The starting design was a 92-residue helical minibinder that lay with its second helix against the target, a DUF2158 domain-containing protein from Gammaproteobacteria. All structures and binding outcomes here were computed, and none was measured in an assay.

Target sequence: MIEIGRIGLIESGDEIGCQVKVVNDSENTDGFLILTGKNLRDPKVEAFDGWVENEKELSGYFEESKWVIKWL

Starting design: NLVEELREAMEQYLNTSDPEEAEELRKAILRVIYRLAWIVRRMRPRPSEELTRRLSALKSVVQIAREENTDEAHRIVVEYAEEFLEEFLKEQ

The predicted pose of the binder on its target:
């Protein structure tokens, strides 16, 4: 279950040990940003901004990444 | 082809006088930039520092153009996109 707007901890899959956050970006790209990084609350820490067009692609992104997430 | 999509959107963005069309083009440009960023992230050998800097700068000027929807902001976006594409294609 994907909790949009919440920070989660990646417990399994790609980038294990990083945090993830999904942001609804409809005002800007009409899609979703998938932010990943060591510490998403610290702007000095590098993060990657993935992007998907819709909720179906969002689910696919999580499945392809093989993520098990603990939502904080 | 994402490069062709970006170039086409850039041309339209330079030539539009309709603020609503300009904003839709800005969003379209940003979507293509995100898809290209995914490719850059997965490059082997790893992307240069220069390519990374150009990508970050491009994202920044696209965001500024959201707040200042002017002909000058559009030209700056296109200039930065061309510089990003030049480096991206060199490193392919």
């Amino acid at each position: 279950m994907i909790e949009i707007g919440r920070i989660g901890l990646i417990e399994s899959g790609d980038e294990i040990g990083c945090q993830v956050k999904v942001v609804n970006d409809s005002e800007n790209t009409d899609g979703f940003l998938i932010l990943t990084g060591k510490n998403l609350r610290d702007p000095k820490v590098e993060a990657f901004d993935g992007w998907v067009e819709n909720e179906k692609e969002l689910s696919g992104y999580f499945e392809e990444s093989k993520w098990v997430i603990k939502w904080l | 082809n994402l490069v062709e999509e970006l170039r086409e959107a850039m041309e339209q963005y330079l030539n539009t006088s309709d603020p609503e069309e300009a904003e839709e083009l800005r969003k379209a440009i940003l979507r293509v930039i995100y898809r290209l960023a995914w490719i850059v992230r997965r490059m082997r050998p790893r992307p240069s520092e220069e390519l990374t800097r150009r990508l970050s700068a491009l994202k920044s000027v696209v965001q500024i153009a959201r707040e200042e929807n002017t002909d000058e902001a559009h030209r700056i976006v296109v200039e930065y996109a061309e510089e990003f594409l030049e480096e991206f294609l060199k490193e392919q």

Along helix 2, the binder's R26, K27, L30 and R31 met the target's N28, T29 and D30, while its Y34, R35, W38 and R41 covered a strand surface bearing the target's L33, F48 and W51. From helix 3, K59 and R66 reached acidic target side chains. Each design was compared with the baseline, the best design up to that point.

The first replacement, K59->P, changed a helix 3 lysine that formed a salt bridge with the target's D49. The result was a large predicted loss. Proline still touched D49 but could not pair with its charge. It also lacks the backbone NH that a helix needs, so distortion of helix 3 was a likely cause.

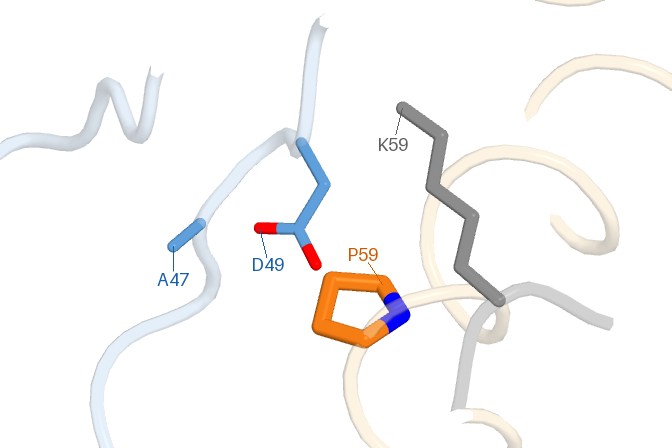
K59->P near the target's A47 and D49, with the old binder laid onto the new pose; in close-ups the old side chain is gray, the new one orange and target residues blue. Dashes in these pictures mark polar contacts in a single prediction; some don't hold up in repeat predictions, and the text doesn't count them.

R26->T replaced an arginine that hydrogen-bonded to the target's N28. Predicted affinity was far lower, and the binder had no reliable placement. Threonine is short and branches close to the backbone, so it may have cost both reach and helix stability.

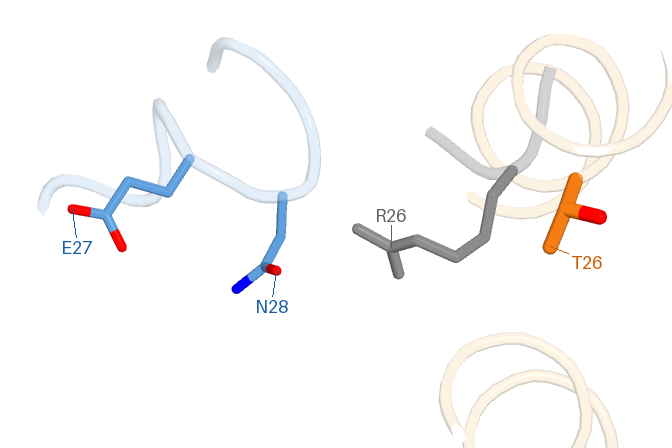
R26->T beside the target's E27 and N28.

The binder's Y34 rested against the target's T29, L33, D49 and W51. Y34->L brought a large predicted loss. Leucine kept only L33 and W51, and neighboring contacts shifted, with the binder's L30 leaving T29 and its K59 leaving D49. The smaller side chain probably could not span the surface that the ring had covered.

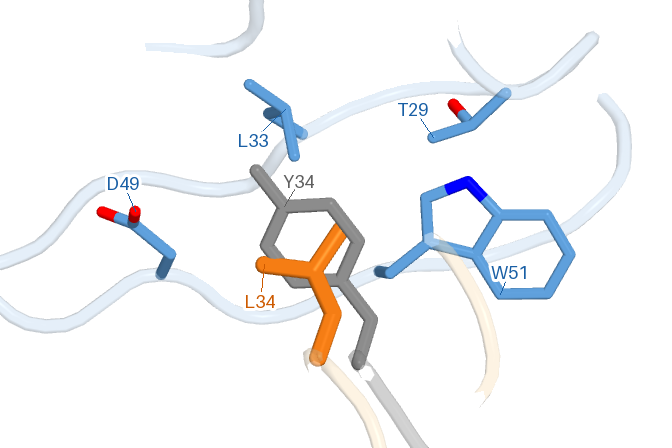
Y34->L among the target's T29, L33, D49 and W51.

R66->E reversed the charge of a residue salt-bridged to the target's E27. Predicted affinity fell steeply, and no dependable pose emerged. A carboxylate facing this acidic stretch would probably be repelled.

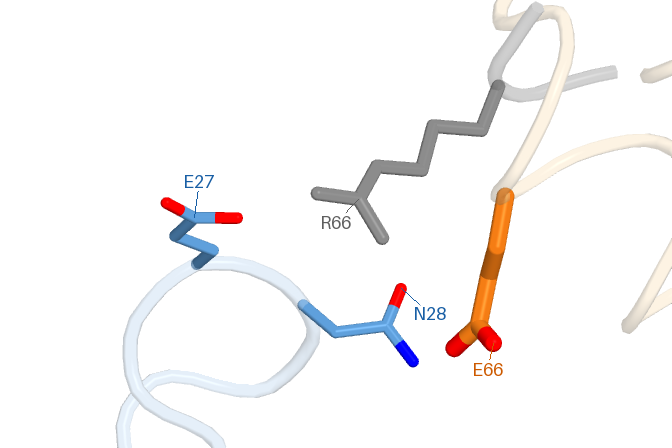
R66->E near the target's E27 and N28, with the variant laid onto the earlier pose.

R66->Q put a neutral amide in place of the same E27 partner. This too was a large predicted loss, with the binding mode left uncertain. Repulsion alone therefore seemed insufficient as an explanation, and arginine's positive charge or length probably mattered in itself.

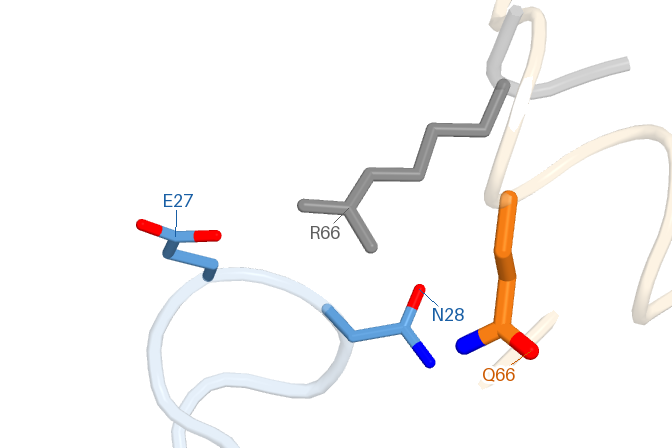
R66->Q near the target's E27 and N28, with the variant laid onto the earlier pose.

Q63->Y altered a helix 3 glutamine that only grazed the target's N28. It gave a predicted gain and became the baseline. The tyrosine made no lasting contact with the target, but the interface rearranged. The binder's K27 now lay against T29 and D30, and its R66 formed a salt bridge with D25. Meanwhile its R26, W38 and K59 lost their contacts with the target's N28, Y61 and D49, respectively. The benefit may have come indirectly from this reseating, which also suggested that the R26 and K59 contacts were dispensable.

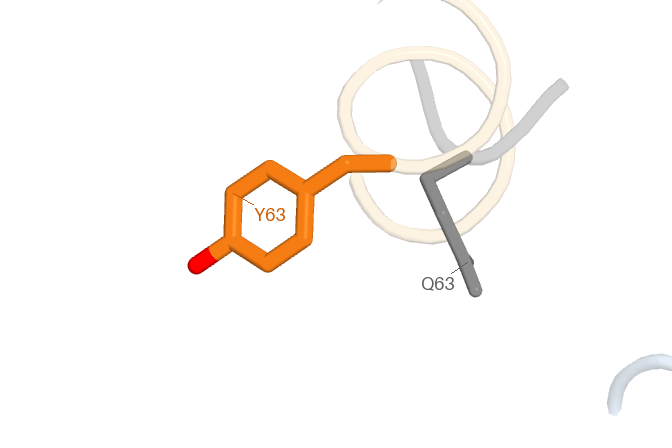
Q63->Y, with the old binder laid onto the new pose and no target residue close enough to draw.

R31->K exchanged an arginine that hydrogen-bonded to the backbone of the target's T29 and leaned on T29 and W51. Predicted affinity was much lower, and the complex could not be modelled with confidence. Lysine kept the charge, which pointed to a need for arginine's flat guanidinium group, a versatile hydrogen-bond donor that also packs well on aromatic rings.

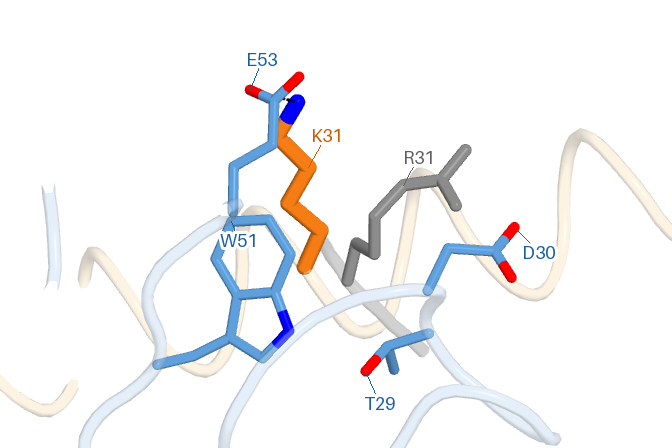
R31->K with the target's T29, D30, W51 and E53.

E49->R reversed a charge on the binder's helix 3, at a position with no persistent target contact. Predicted affinity was essentially unchanged, and the baseline stood. The arginine found no partner either, so positive charge away from the interface appeared to add little.

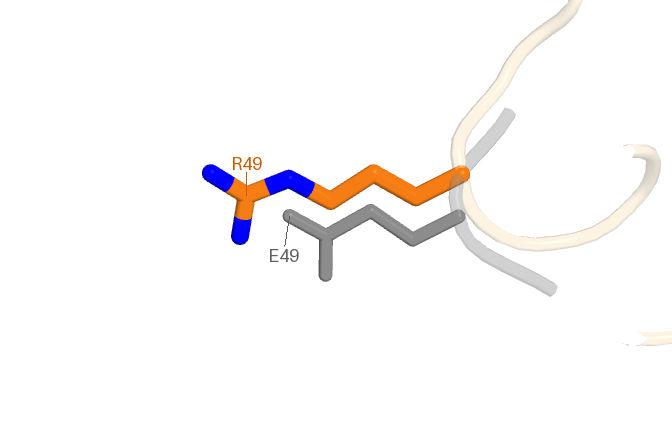
E49->R, with no target residue close enough to draw.

The binder's K27 lay along the target's N28, T29 and D30 and formed a salt bridge with D30. With K27->N came a large predicted loss and no well-defined pose. Asparagine presumably lacked both the length to follow this stretch and the charge to pair with the aspartate.

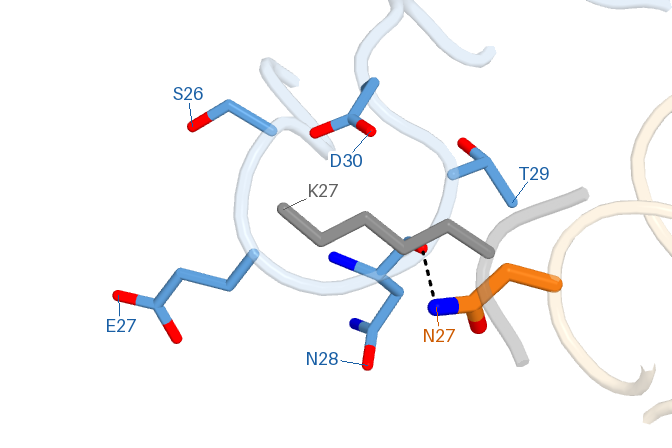
K27->N beside the target's S26 through D30.

R41->V replaced an arginine that paired with the target's E15 and rested on F48. Predicted affinity dropped sharply. Valine retained F48, and the binder's R35 gained a salt bridge with the target's E57, but this apparently did not make up for losing E15.

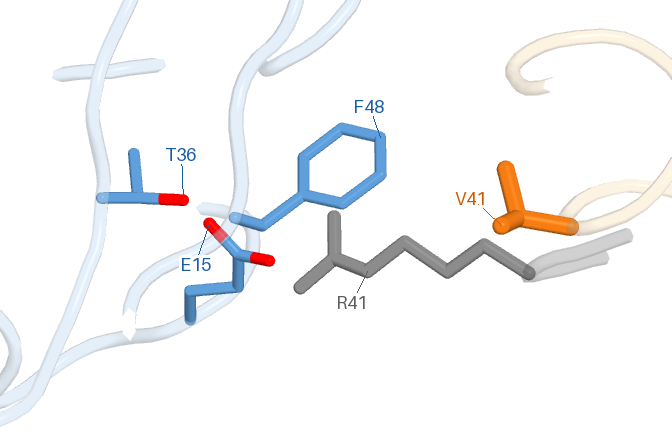
R41->V near the target's E15, T36 and F48.

M10->G removed a helix 1 side chain that had no regular contact with the target. Predicted affinity was higher, and this design, which also carried Y63, became the baseline. Glycine made no contact either, so the interface contacts did not explain the gain.

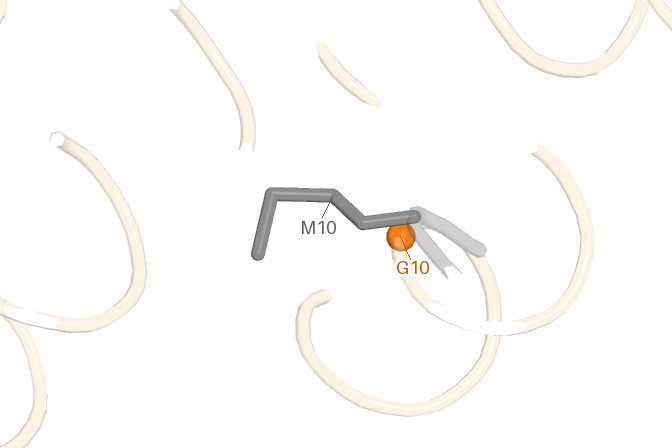
M10->G, with no target residue close enough to draw.

In this baseline, the binder's R66 paired with the target's D25 and touched N28. R66->Y produced a large predicted loss. Tyrosine packed against N28 and hydrogen-bonded to its backbone, while the binder's K59 regained D49 and its K27 slipped off T29. As with glutamate and glutamine, the missing positive charge was the likely problem.

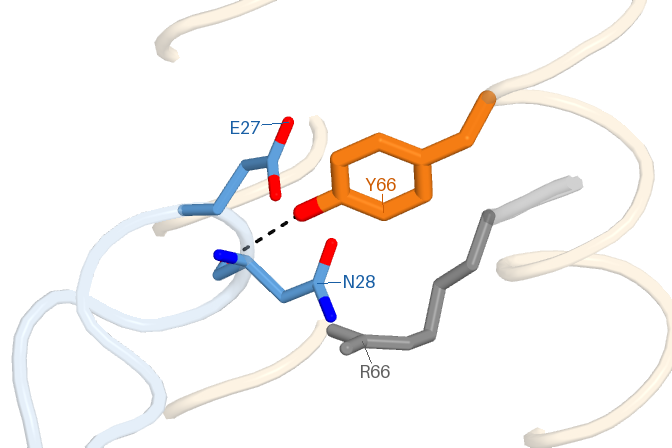
R66->Y near the target's E27 and N28, with the old binder laid onto the new pose.

R41->Y placed an aromatic ring where arginine had joined the target's E15 and F48. Predicted affinity was lower, though the loss was milder than valine's had been. Tyrosine kept the F48 contact and hydrogen-bonded to E15, which probably substituted in part for the salt bridge.

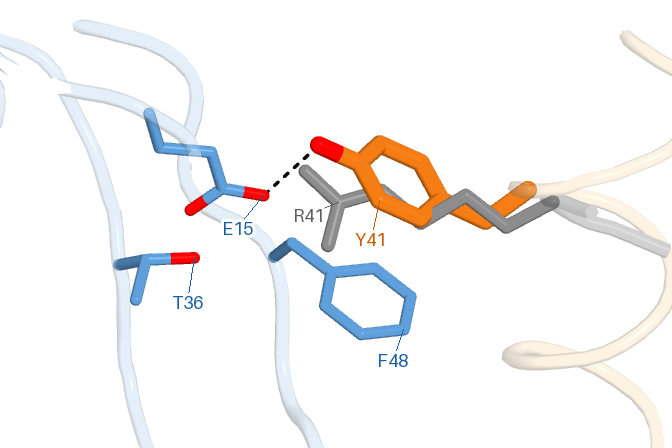
R41->Y near the target's E15, T36 and F48.

R41->T tried a small polar residue at that same position by the target's E15 and F48. The predicted loss was large. Threonine held on to neither, and the binder's W38 also came off F48. Taken together, the replacements here suggested that reaching E15 mattered, preferably with a positive charge.

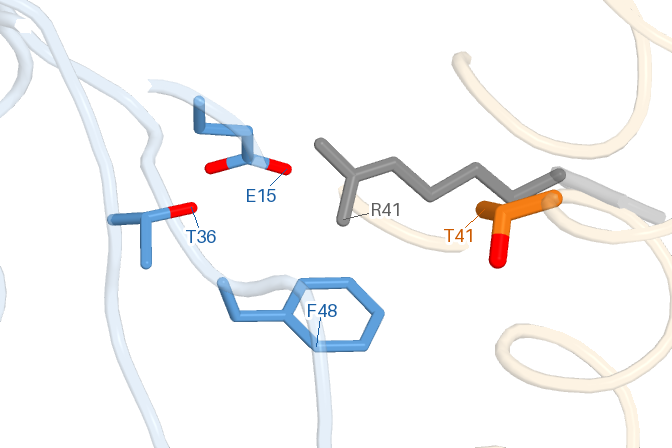
R41->T near the target's E15, T36 and F48.

Y34->V changed the tyrosine that covered the target's T29, L33, D49 and W51. Predicted affinity was far lower, and the model gave no trustworthy pose. Valine is smaller than leucine and less suited to a helix, so it likely left even more of this surface unfilled.

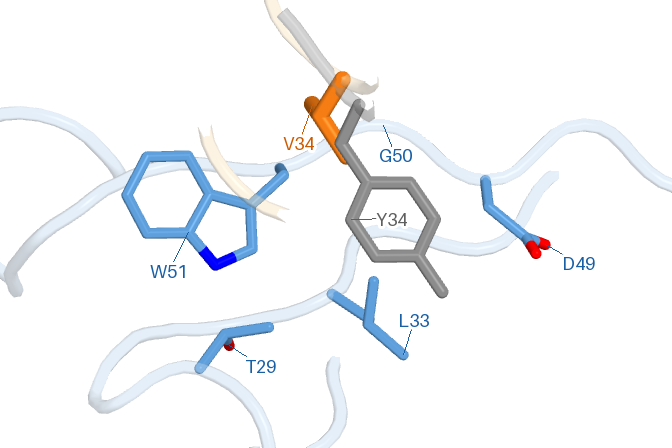
Y34->V with the target's T29, L33, D49, G50 and W51, the variant laid onto the earlier pose.

The binder's R35 lay on the target's W51 and formed salt bridges with E53 and E57. R35->V led to a large predicted loss. Valine still touched W51 but engaged neither glutamate, suggesting that nonpolar contact alone was not enough here.

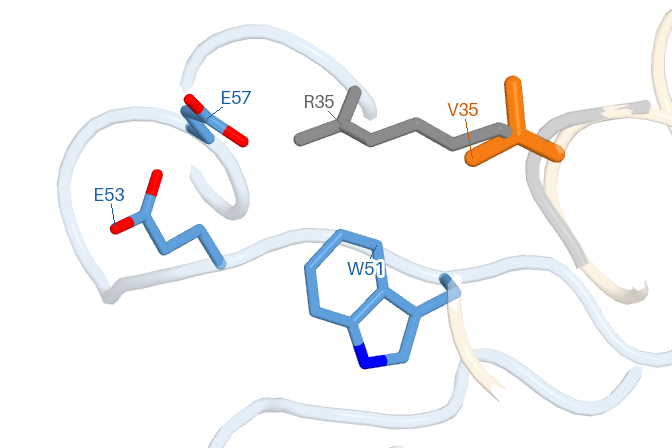
R35->V with the target's W51, E53 and E57.

R31->I replaced the arginine that bonded to the backbone of the target's T29, packed against T29 and W51, and in this baseline paired with D30. Predicted affinity was much lower. Isoleucine preserved the packing but neither polar interaction. The binder's K27 also lost its packing on D30, and its Y34 left T29. Like the lysine result, this suggested that the guanidinium group held this region in place.

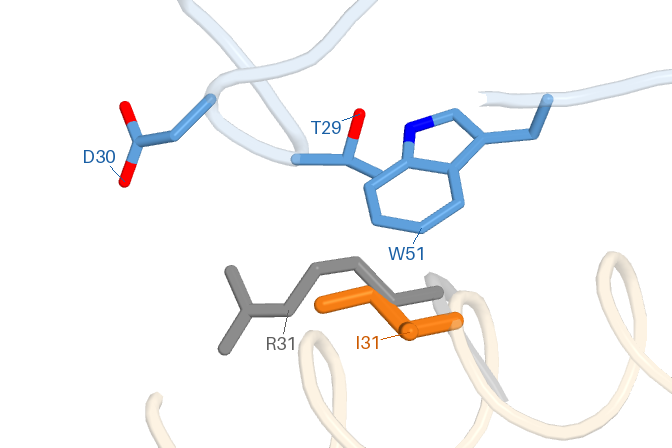
R31->I with the target's T29, D30 and W51.

The best design overall carried M10->G + Q63->Y. It showed a large predicted gain over the start and a confidently modelled interface, although neither new residue made steady contact with the target.

Best design: NLVEELREAGEQYLNTSDPEEAEELRKAILRVIYRLAWIVRRMRPRPSEELTRRLSALKSVVYIAREENTDEAHRIVVEYAEEFLEEFLKEQ

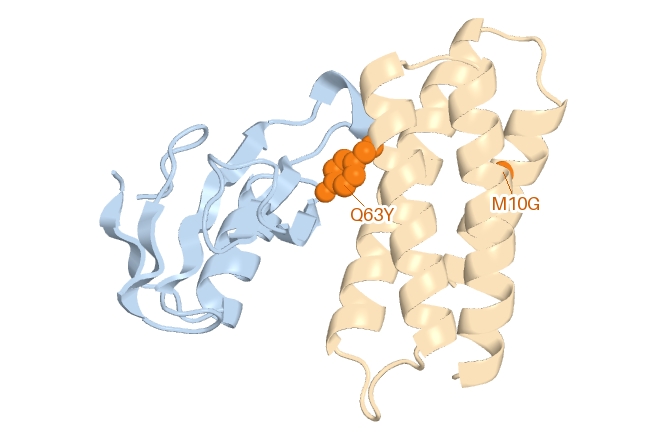
The whole final complex, with the target pale blue, the binder pale orange and the side chains that differ from the start as orange spheres.

For this target, the predictions favored long, positively charged side chains arranged around an aromatic center. On the binder, that meant lysine at 27 and arginine at 31 for the target's T29 and D30, arginine at 35 for W51, E53 and E57, arginine at 41 for E15 and F48, and arginine at 66 for D25 and N28. Tyrosine at 34 was preferred over smaller aliphatic residues on the target's L33 and W51. The binder's L30 and W38 added packing on T29 and on F48 and Y61, respectively, but were never varied. Neither was its E24, which remained near the like-charged D30.

The predictions disfavored shortening or neutralizing the basic residues that met the target's acids, and even lysine did not stand in for arginine at 31. They also argued against proline at 59 and threonine at 26. The predicted gains came from outside the main contacts, with the charged and aromatic side chains that carried the interface left intact.